The target is large ribosomal subunit protein bL25 from Planococcaceae.

Target sequence: MPETLQVKKRQAHKNSVLRELRQDGFVPAVVYGYQVNTTPIAVNERDLEKKLREEGRNAVLSLELDGKHVNAVLSEVQKDPLKDTLIHLDFLAVNMNRKIEMEVPILIVGESVGVKEGGSLQQPNREITLFVEPSNIPESIEVDITELGIGDSLAVVDIREQVDFDVLHEDDFVLATVLPPVSDKDLEPSLEEGEVEADNGKEAEDPSPLEN

Starting minibinder sequence: DDWYLDAVTNLTMDIMAQFSQVGDERRRQRLIREFRRDRREIRRAGYGEEQGRRALERLRRKMERAAQ

The two are predicted to dock like this:
Amino acid sequence: MPETLQVKKRQAHKNSVLRELRQDGFVPAVVYGYQVNTTPIAVNERDLEKKLREEGRNAVLSLELDGKHVNAVLSEVQKDPLKDTLIHLDFLAVNMNRKIEMEVPILIVGESVGVKEGGSLQQPNREITLFVEPSNIPESIEVDITELGIGDSLAVVDIREQVDFDVLHEDDFVLATVLPPVSDKDLEPSLEEGEVEADNGKEAEDPSPLEN
Amino acid sequence: DDWYLDAVTNLTMDIMAQFSQVGDERRRQRLIREFRRDRREIRRAGYGEEQGRRALERLRRKMERAAQ
């Protein structure tokens, strides 16, 4: 089985080309990075998904570009949330002998004692940035929350000695927290912050469902 | 329909070309990461075409300043 992912160069700034590519099952992408000029490309979606299924999302891929092989990682994926289709991809060309900064997902494992007691699990950050050689990029960093009680938080300082990777965050970067249970009184804001991760504040009344 | 795809691809080409001129590799990688995050936030915002193009233009200016 060839290990090389076939890509096609494409013309930028042409909407008709993009539409034809998508109709033909290709995903527009860009490659940039180590020893590569920033180049607009397209990749066959099925071929890419097969490679990722076989080798993992963070695997180093060999791209054939202009008769050269380029080692790259899939560093960004944009998907259409309604259709679950790939919209655009970023490939970062890498030097296999040098560490790179790579965001990997935080995978919560275990069942928090605080959540069992009615607390609410919050995950303010879903990814963690590592400084790691391309061949050693993990699929995720597992974070065990079993011992988190209500009011507890887990931060980078709590896992830094346990992981085999350089973590590019300060020690107080929060990975998971368990908030106290919400009561009917607490559904109305009294003191600060947002309700979703971005902004928990509730000023007057925001418009919902669609407009509010 | 997908005005964003063409616009973001062209922006990315221009900005990454400017980042290639940043000599310090850690600074370059930080700029790339910040650009990708901001680009992602613009997509998530669900802007219509006119507002989305203005947001992408603001992002372009931000990144051009940051690369200097």

All structures and effects described here are computed, not measured, and each outcome is judged at the predicted binding interface.

## Variant 1: positions 6, 10 and 16

The binder mutations D6->Y + N10->T + M16->E are computed to be strongly unfavorable. In the starting design, these first-helix residues all meet the target: D6 lies against target H13, N15 and L18, N10 hydrogen bonds to target H13, and M16 rests on target Y32. The variant cannot be placed reliably, so crowding by tyrosine and loss of nonpolar packing are only possible causes. The starting design remains the template, the design on which each new variant is built.

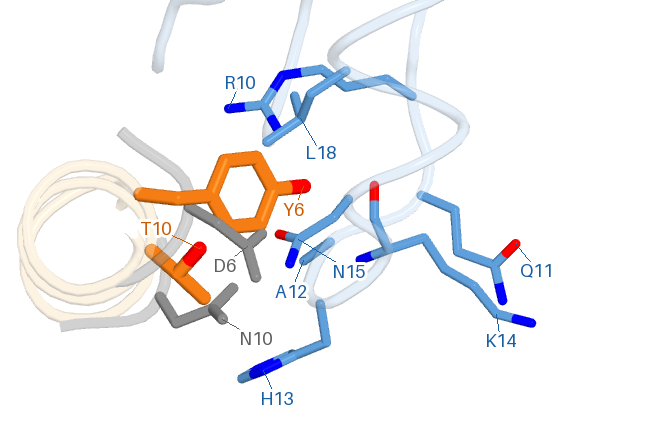
D6->Y + N10->T, overlaid on the template pose near target H13, N15 and L18, with old side chains gray, new ones orange and target residues blue. Each close-up shows one of several predicted models, with close polar atoms joined by dashes; the text follows the consensus of the predictions, so the two can differ.

## Variant 2: position 43

R43->E is predicted to be tolerated, with essentially no change, and is not retained. This second-helix arginine only grazes target Q78 and I87, and glutamate stays similarly marginal near target Q78, K79, D80 and I87. Reversing the charge probably costs little because the side chain is hardly engaged in this template.

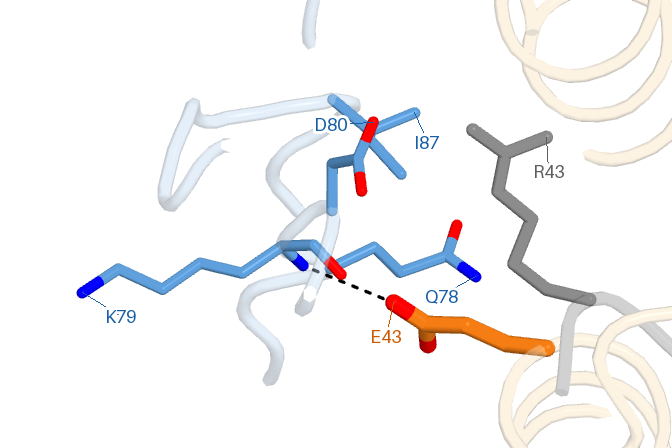
R43->E beside target Q78, K79, D80 and I87.

## Variant 3: position 26

With R26->M, predicted affinity is about the same, and the template stands. The arginine, in the second helix, brushes target E101, F131 and L168, while methionine finds no lasting partner. The position appears too peripheral for either side chain to contribute much.

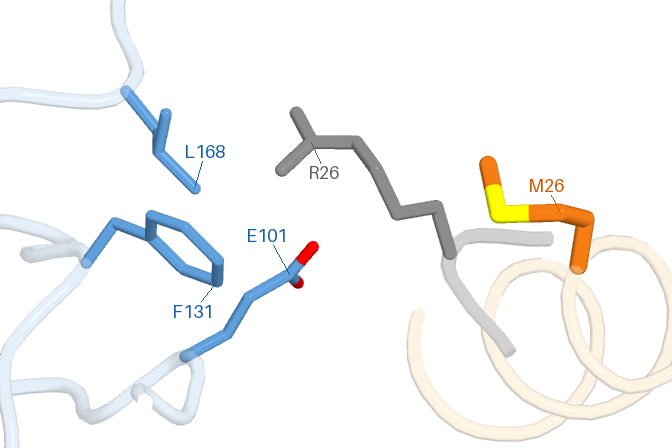
R26->M near target E101, F131 and L168.

## Variant 4: positions 4, 5 and 6

The Y4->M + L5->V + D6->N variant is predicted to bind more tightly and becomes the template. Binder position 4 gives up its hydrogen bond to target Q78. V5 still sits against target P28 and H88 but exchanges target I87 for L18, and N6 hydrogen bonds to target N15, which aspartate merely lay against. Binder D2 also gains a salt bridge to target R22 and contact with target L18. The start of the first helix may therefore be better seated, although no single mutation can be credited.

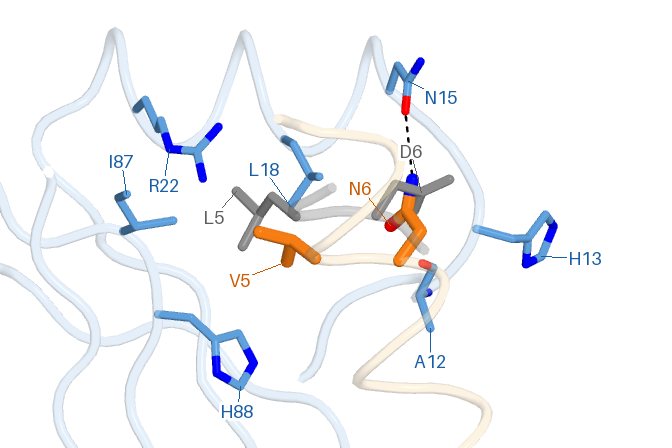
L5->V + D6->N among target N15, L18, R22, I87 and H88.

## Variant 5: position 46

G46->R is computed to be roughly neutral and is not carried forward. Glycine in this binder loop has no stable contact, and arginine only skims target P81. Elsewhere, binder R33 loses contact with target T129. The added charge finds no acidic partner, which may explain its lack of effect.

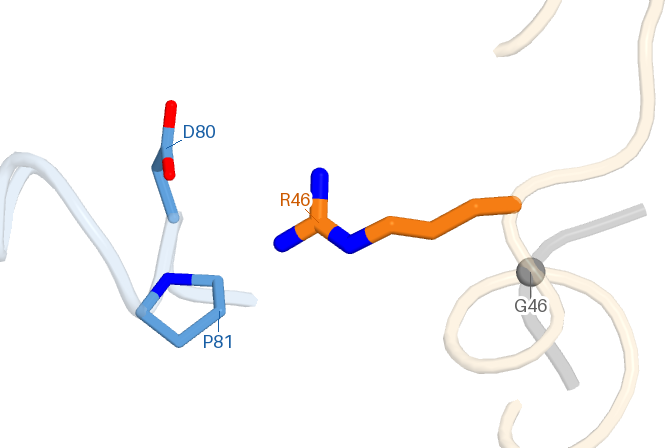
G46->R near target D80 and P81.

## Variant 6: position 36

Predicted affinity rises with R36->M, which enters the template. This second-helix position trades a hydrogen bond to target S75 for packing against target Y32, whose aromatic ring suits a flexible, nonpolar side chain. Binder R39 gains a hydrogen bond to that tyrosine, and binder R43 now forms a salt bridge with target D90. These gains apparently outweigh losses that include the hydrogen bonds from binder T9 to target H88 and from binder Q29 to the backbone of target E101.

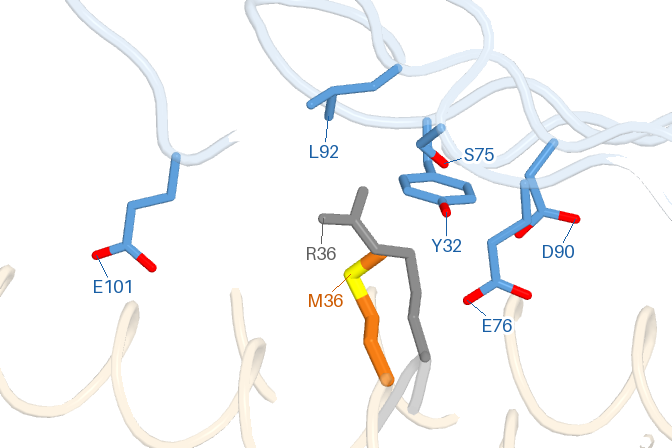
R36->M with target Y32, S75, E76 and D90.

## Variant 7: positions 2, 6 and 40

For D2->T + N6->Q + R40->Y, predicted affinity falls sharply, so the template is kept. Binder T2 loses the salt bridge to target R22 and the contact with target L18. Binder Y40 touches target E76 but cannot reproduce the arginine's salt bridges to target E76 and E103. Q6 keeps the hydrogen bond to target N15 and adds one to the backbone of target H13. The binder also shifts, and its R43 no longer pairs with target D90. The lost charge pairs are a plausible cause.

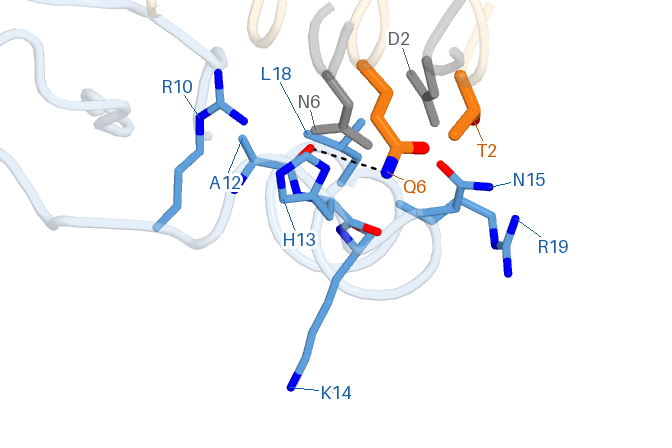
D2->T + N6->Q beside target H13, N15 and L18.

## Variant 8: positions 10, 27 and 46

N10->Q + R27->E + G46->R is computed to be favorable, and all three mutations are retained. Binder position 10 loses a hydrogen bond to the backbone of target A12, position 27 has no stable contact before or after, and R46 settles against target P81. Since G46->R alone is neutral on an earlier template, the contacts do not clearly explain the gain.

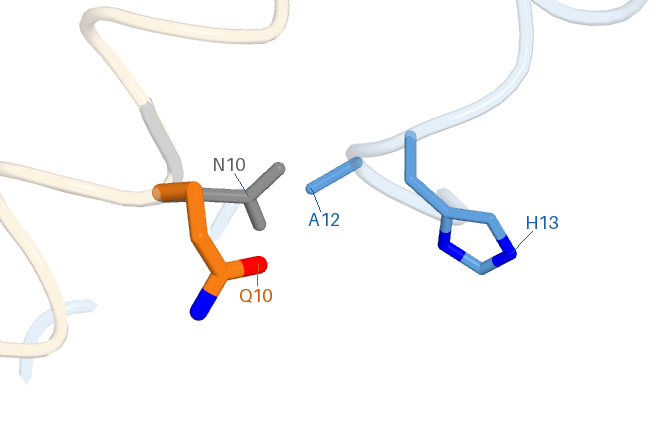
N10->Q near target A12 and H13.

## Variant 9: positions 2, 33 and 46

The combination D2->G + R33->K + R46->I is predicted to be severely damaging and is discarded. Without a side chain, binder position 2 loses its salt bridge to target R22 and nearly all contact with target N15 and L18. K33 preserves the charge pair with target E101 but not the packing, and I46 leaves target P81. Binder R43 also disengages from target H88 and D90. As in variant 7, removal of D2 accompanies a large loss, though neither variant isolates it.

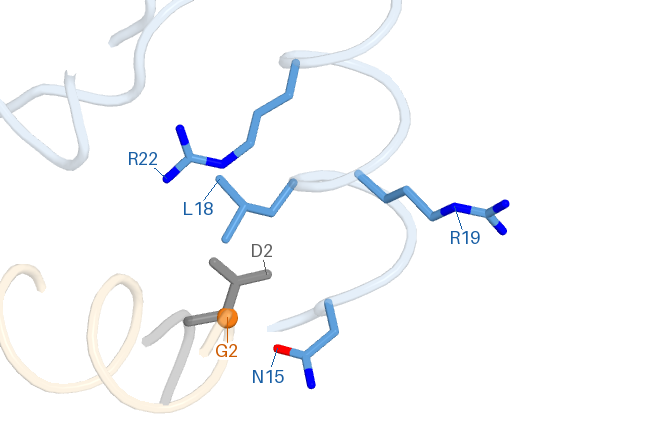
D2->G facing target N15, L18, R19 and R22.

## Variant 10: positions 39, 43 and 46

With R39->E + R43->H + R46->I, the design is predicted to bind far more weakly, and the template is unchanged. Binder R39 and R43 each form salt bridges with target E76 and D90, and R43 also hydrogen bonds to target Q78 and H88. E39 instead brings a negative charge close to target D90, while H43 retains only packing against target Q78. The loop contact with target P81 disappears and the binder moves. This acidic patch seems to require positive partners.

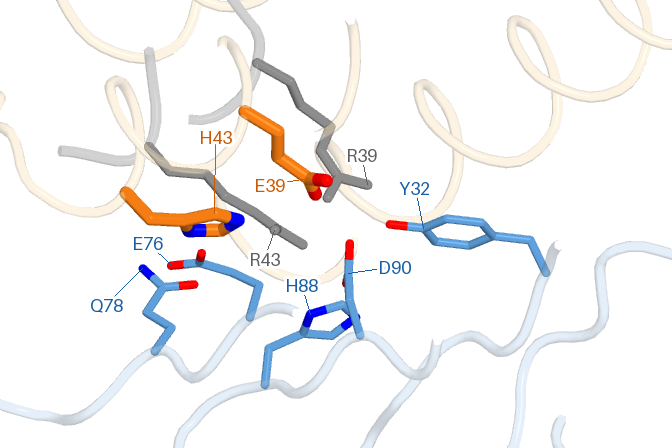
R39->E + R43->H with target E76, Q78, H88 and D90.

## Variant 11: positions 5, 9 and 25

V5->I + T9->D + E25->A is predicted to be advantageous and gives the new template. Isoleucine reaches target L18, P28, I87 and H88, combining the contacts made earlier by leucine and valine. At binder position 9, a hydrogen bond to target R10 becomes a salt bridge, and the aspartate also lies against target H88 and hydrogen bonds to it. Position 25 has no stable target contact in either form, so fuller packing and the new charge pair are the likelier contributors, in unknown proportion.

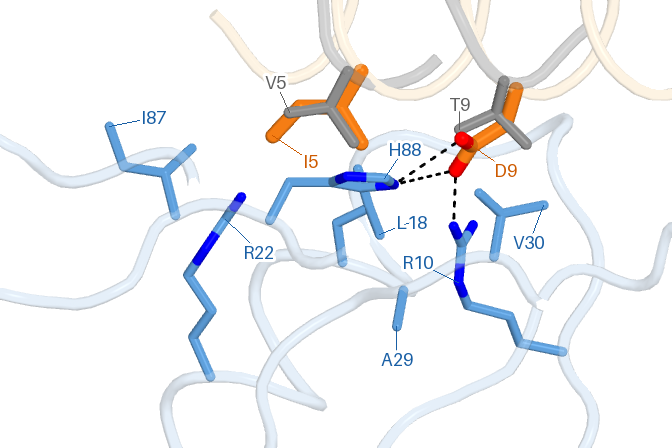
V5->I + T9->D among target R10, L18, I87 and H88.

## Variant 12: positions 9, 40 and 43

On introducing D9->Y + R40->E + R43->D, predicted affinity decreases steeply, and the mutations are dropped. No dependable binding arrangement emerges, so the explanation rests on the template. Tyrosine removes the charge that pairs with target R10, while acidic residues at binder positions 40 and 43 would face the patch formed by target E76 and D90, where repulsion is expected.

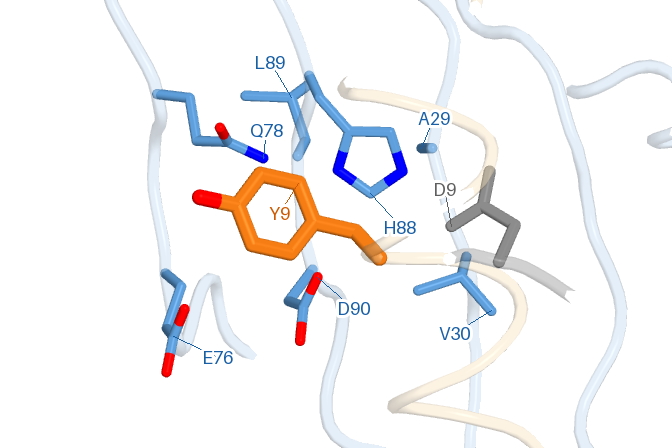
D9->Y, superimposed on the template pose, with target V30, H88 and D90.

## Variant 13: positions 6, 39 and 43

N6->S + R39->H + R43->Y is computed to be highly unfavorable, leaving the template in place. The modelled complex is too uncertain for new contacts to be read. Serine may be too short to replace asparagine against target A12, N15 and L18. Neither tyrosine nor a largely neutral histidine is likely to sustain the arginines' salt bridges to target E76 and D90.

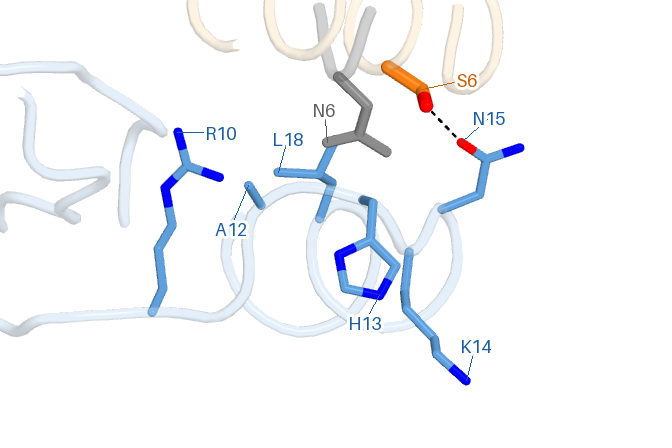
N6->S near target A12, H13, N15 and L18.

## Variant 14: position 40

The R40->N variant is predicted to bind more weakly and is not kept. Asparagine still touches target E76, but a neutral hydrogen bond replaces the salt bridge, and neighboring binder R39 loses its own pairing with that glutamate. New packing of binder T12 against target V30 and Y32 does not compensate. This single mutation suggests that a polar contact is an incomplete substitute for positive charge here.

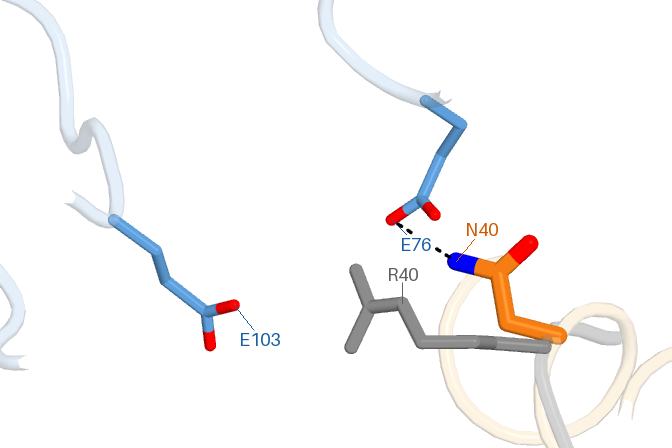
R40->N beside target E76 and E103.

## Variant 15: positions 12, 40 and 43

For T12->I + R40->K + R43->K, predicted affinity falls greatly, and the template is retained. Binder I12 packs against target V30, Y32 and T38, where threonine made only a glancing contact with the last. K40 moves its salt bridge from target E76 to E103. K43 still pairs with target D90 but loses target E76 and the hydrogen bond to target H88, and binder R39 also stops pairing with target E76. Charge is conserved, so arginine's broad guanidinium group may matter, although a cost from I12 cannot be excluded.

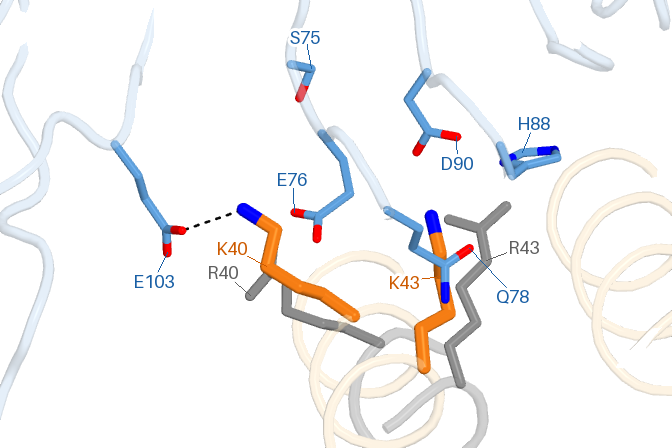
R40->K + R43->K with target E76, H88, D90 and E103.

## Variant 16: position 43

R43->I alone is predicted to be very damaging and is rejected. Isoleucine can supply neither the salt bridges to target E76 and D90 nor the hydrogen bond to target H88, and the binder no longer docks convincingly. The contrast with variant 2 suggests that the importance of a position depends on its context: R43 is replaceable while peripheral, but becomes costly to lose once it engages the acidic patch, as it first does after R36->M.

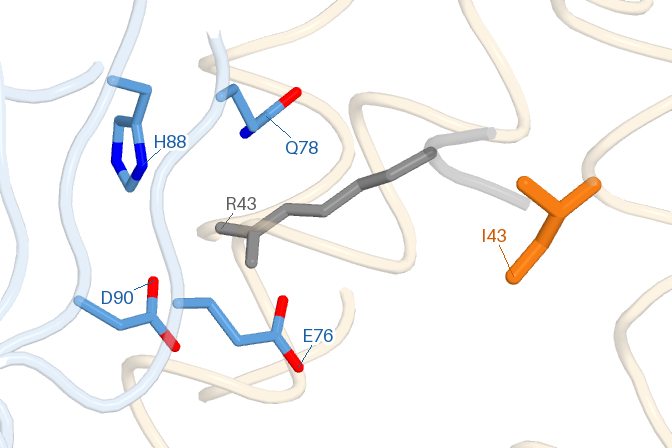
R43->I, overlaid on the template pose, facing target E76, Q78, H88 and D90.

## Variant 17: positions 5, 9 and 43

With I5->L + D9->N + R43->Y, predicted affinity decreases sharply, and the template stays. The binder's placement is again unresolved. Leucine may miss target L18, as it does in the starting design, and asparagine cannot form a salt bridge with target R10. Given variant 16, removal of binder R43 could be sufficient, but the effects are not separated.

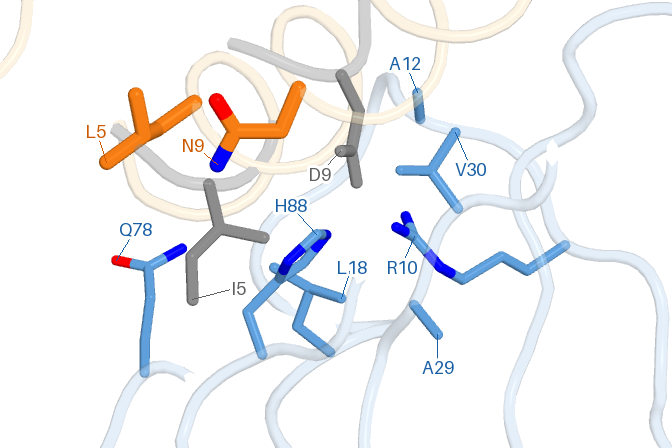
I5->L + D9->N, superimposed on the template pose near target R10, L18 and H88.

## The resulting design and the preferences of the target

The best design is variant 11, which is predicted to bind much more tightly than the starting design and has a confidently modelled interface. Relative to the start, it carries Y4->M + L5->I + D6->N + T9->D + N10->Q + E25->A + R27->E + R36->M + G46->R.

Final minibinder sequence: DDWMINAVDQLTMDIMAQFSQVGDARERQRLIREFMRDRREIRRARYGEEQGRRALERLRRKMERAAQ

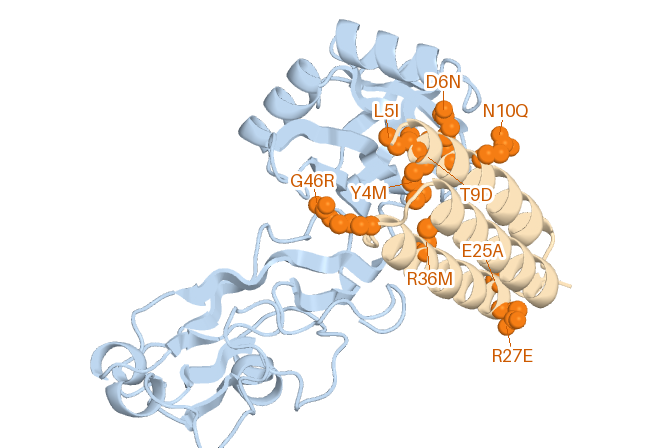
The whole final complex, with the target pale blue, the binder pale orange and side chains that differ from the start shown as orange spheres.

On the binder's first helix, the predictions favor acidic residues at positions 2 and 9, opposite target R22 and R10. Between them, they favor isoleucine at position 5, against target L18, P28, I87 and H88, and asparagine at position 6 to hydrogen bond with target N15. These preferences are inferred from combined mutations. Nonpolar packing also comes from binder M13 on target T38 and P40, and from binder M16 and M36 on target Y32. Of these methionines, only M36 is supported by a single mutation.

On the second helix, the predictions favor arginine at binder positions 39, 40 and 43, facing the acidic patch of target E76 and D90, with binder R33 pairing with target E101. The evidence is most direct for R40 and especially R43. Once this network has formed, the predictions argue against neutral or acidic replacements within it, and even lysine may be inadequate. They favor a binder that complements both the basic and the acidic regions of the target, and that adds packing without giving up those salt bridges.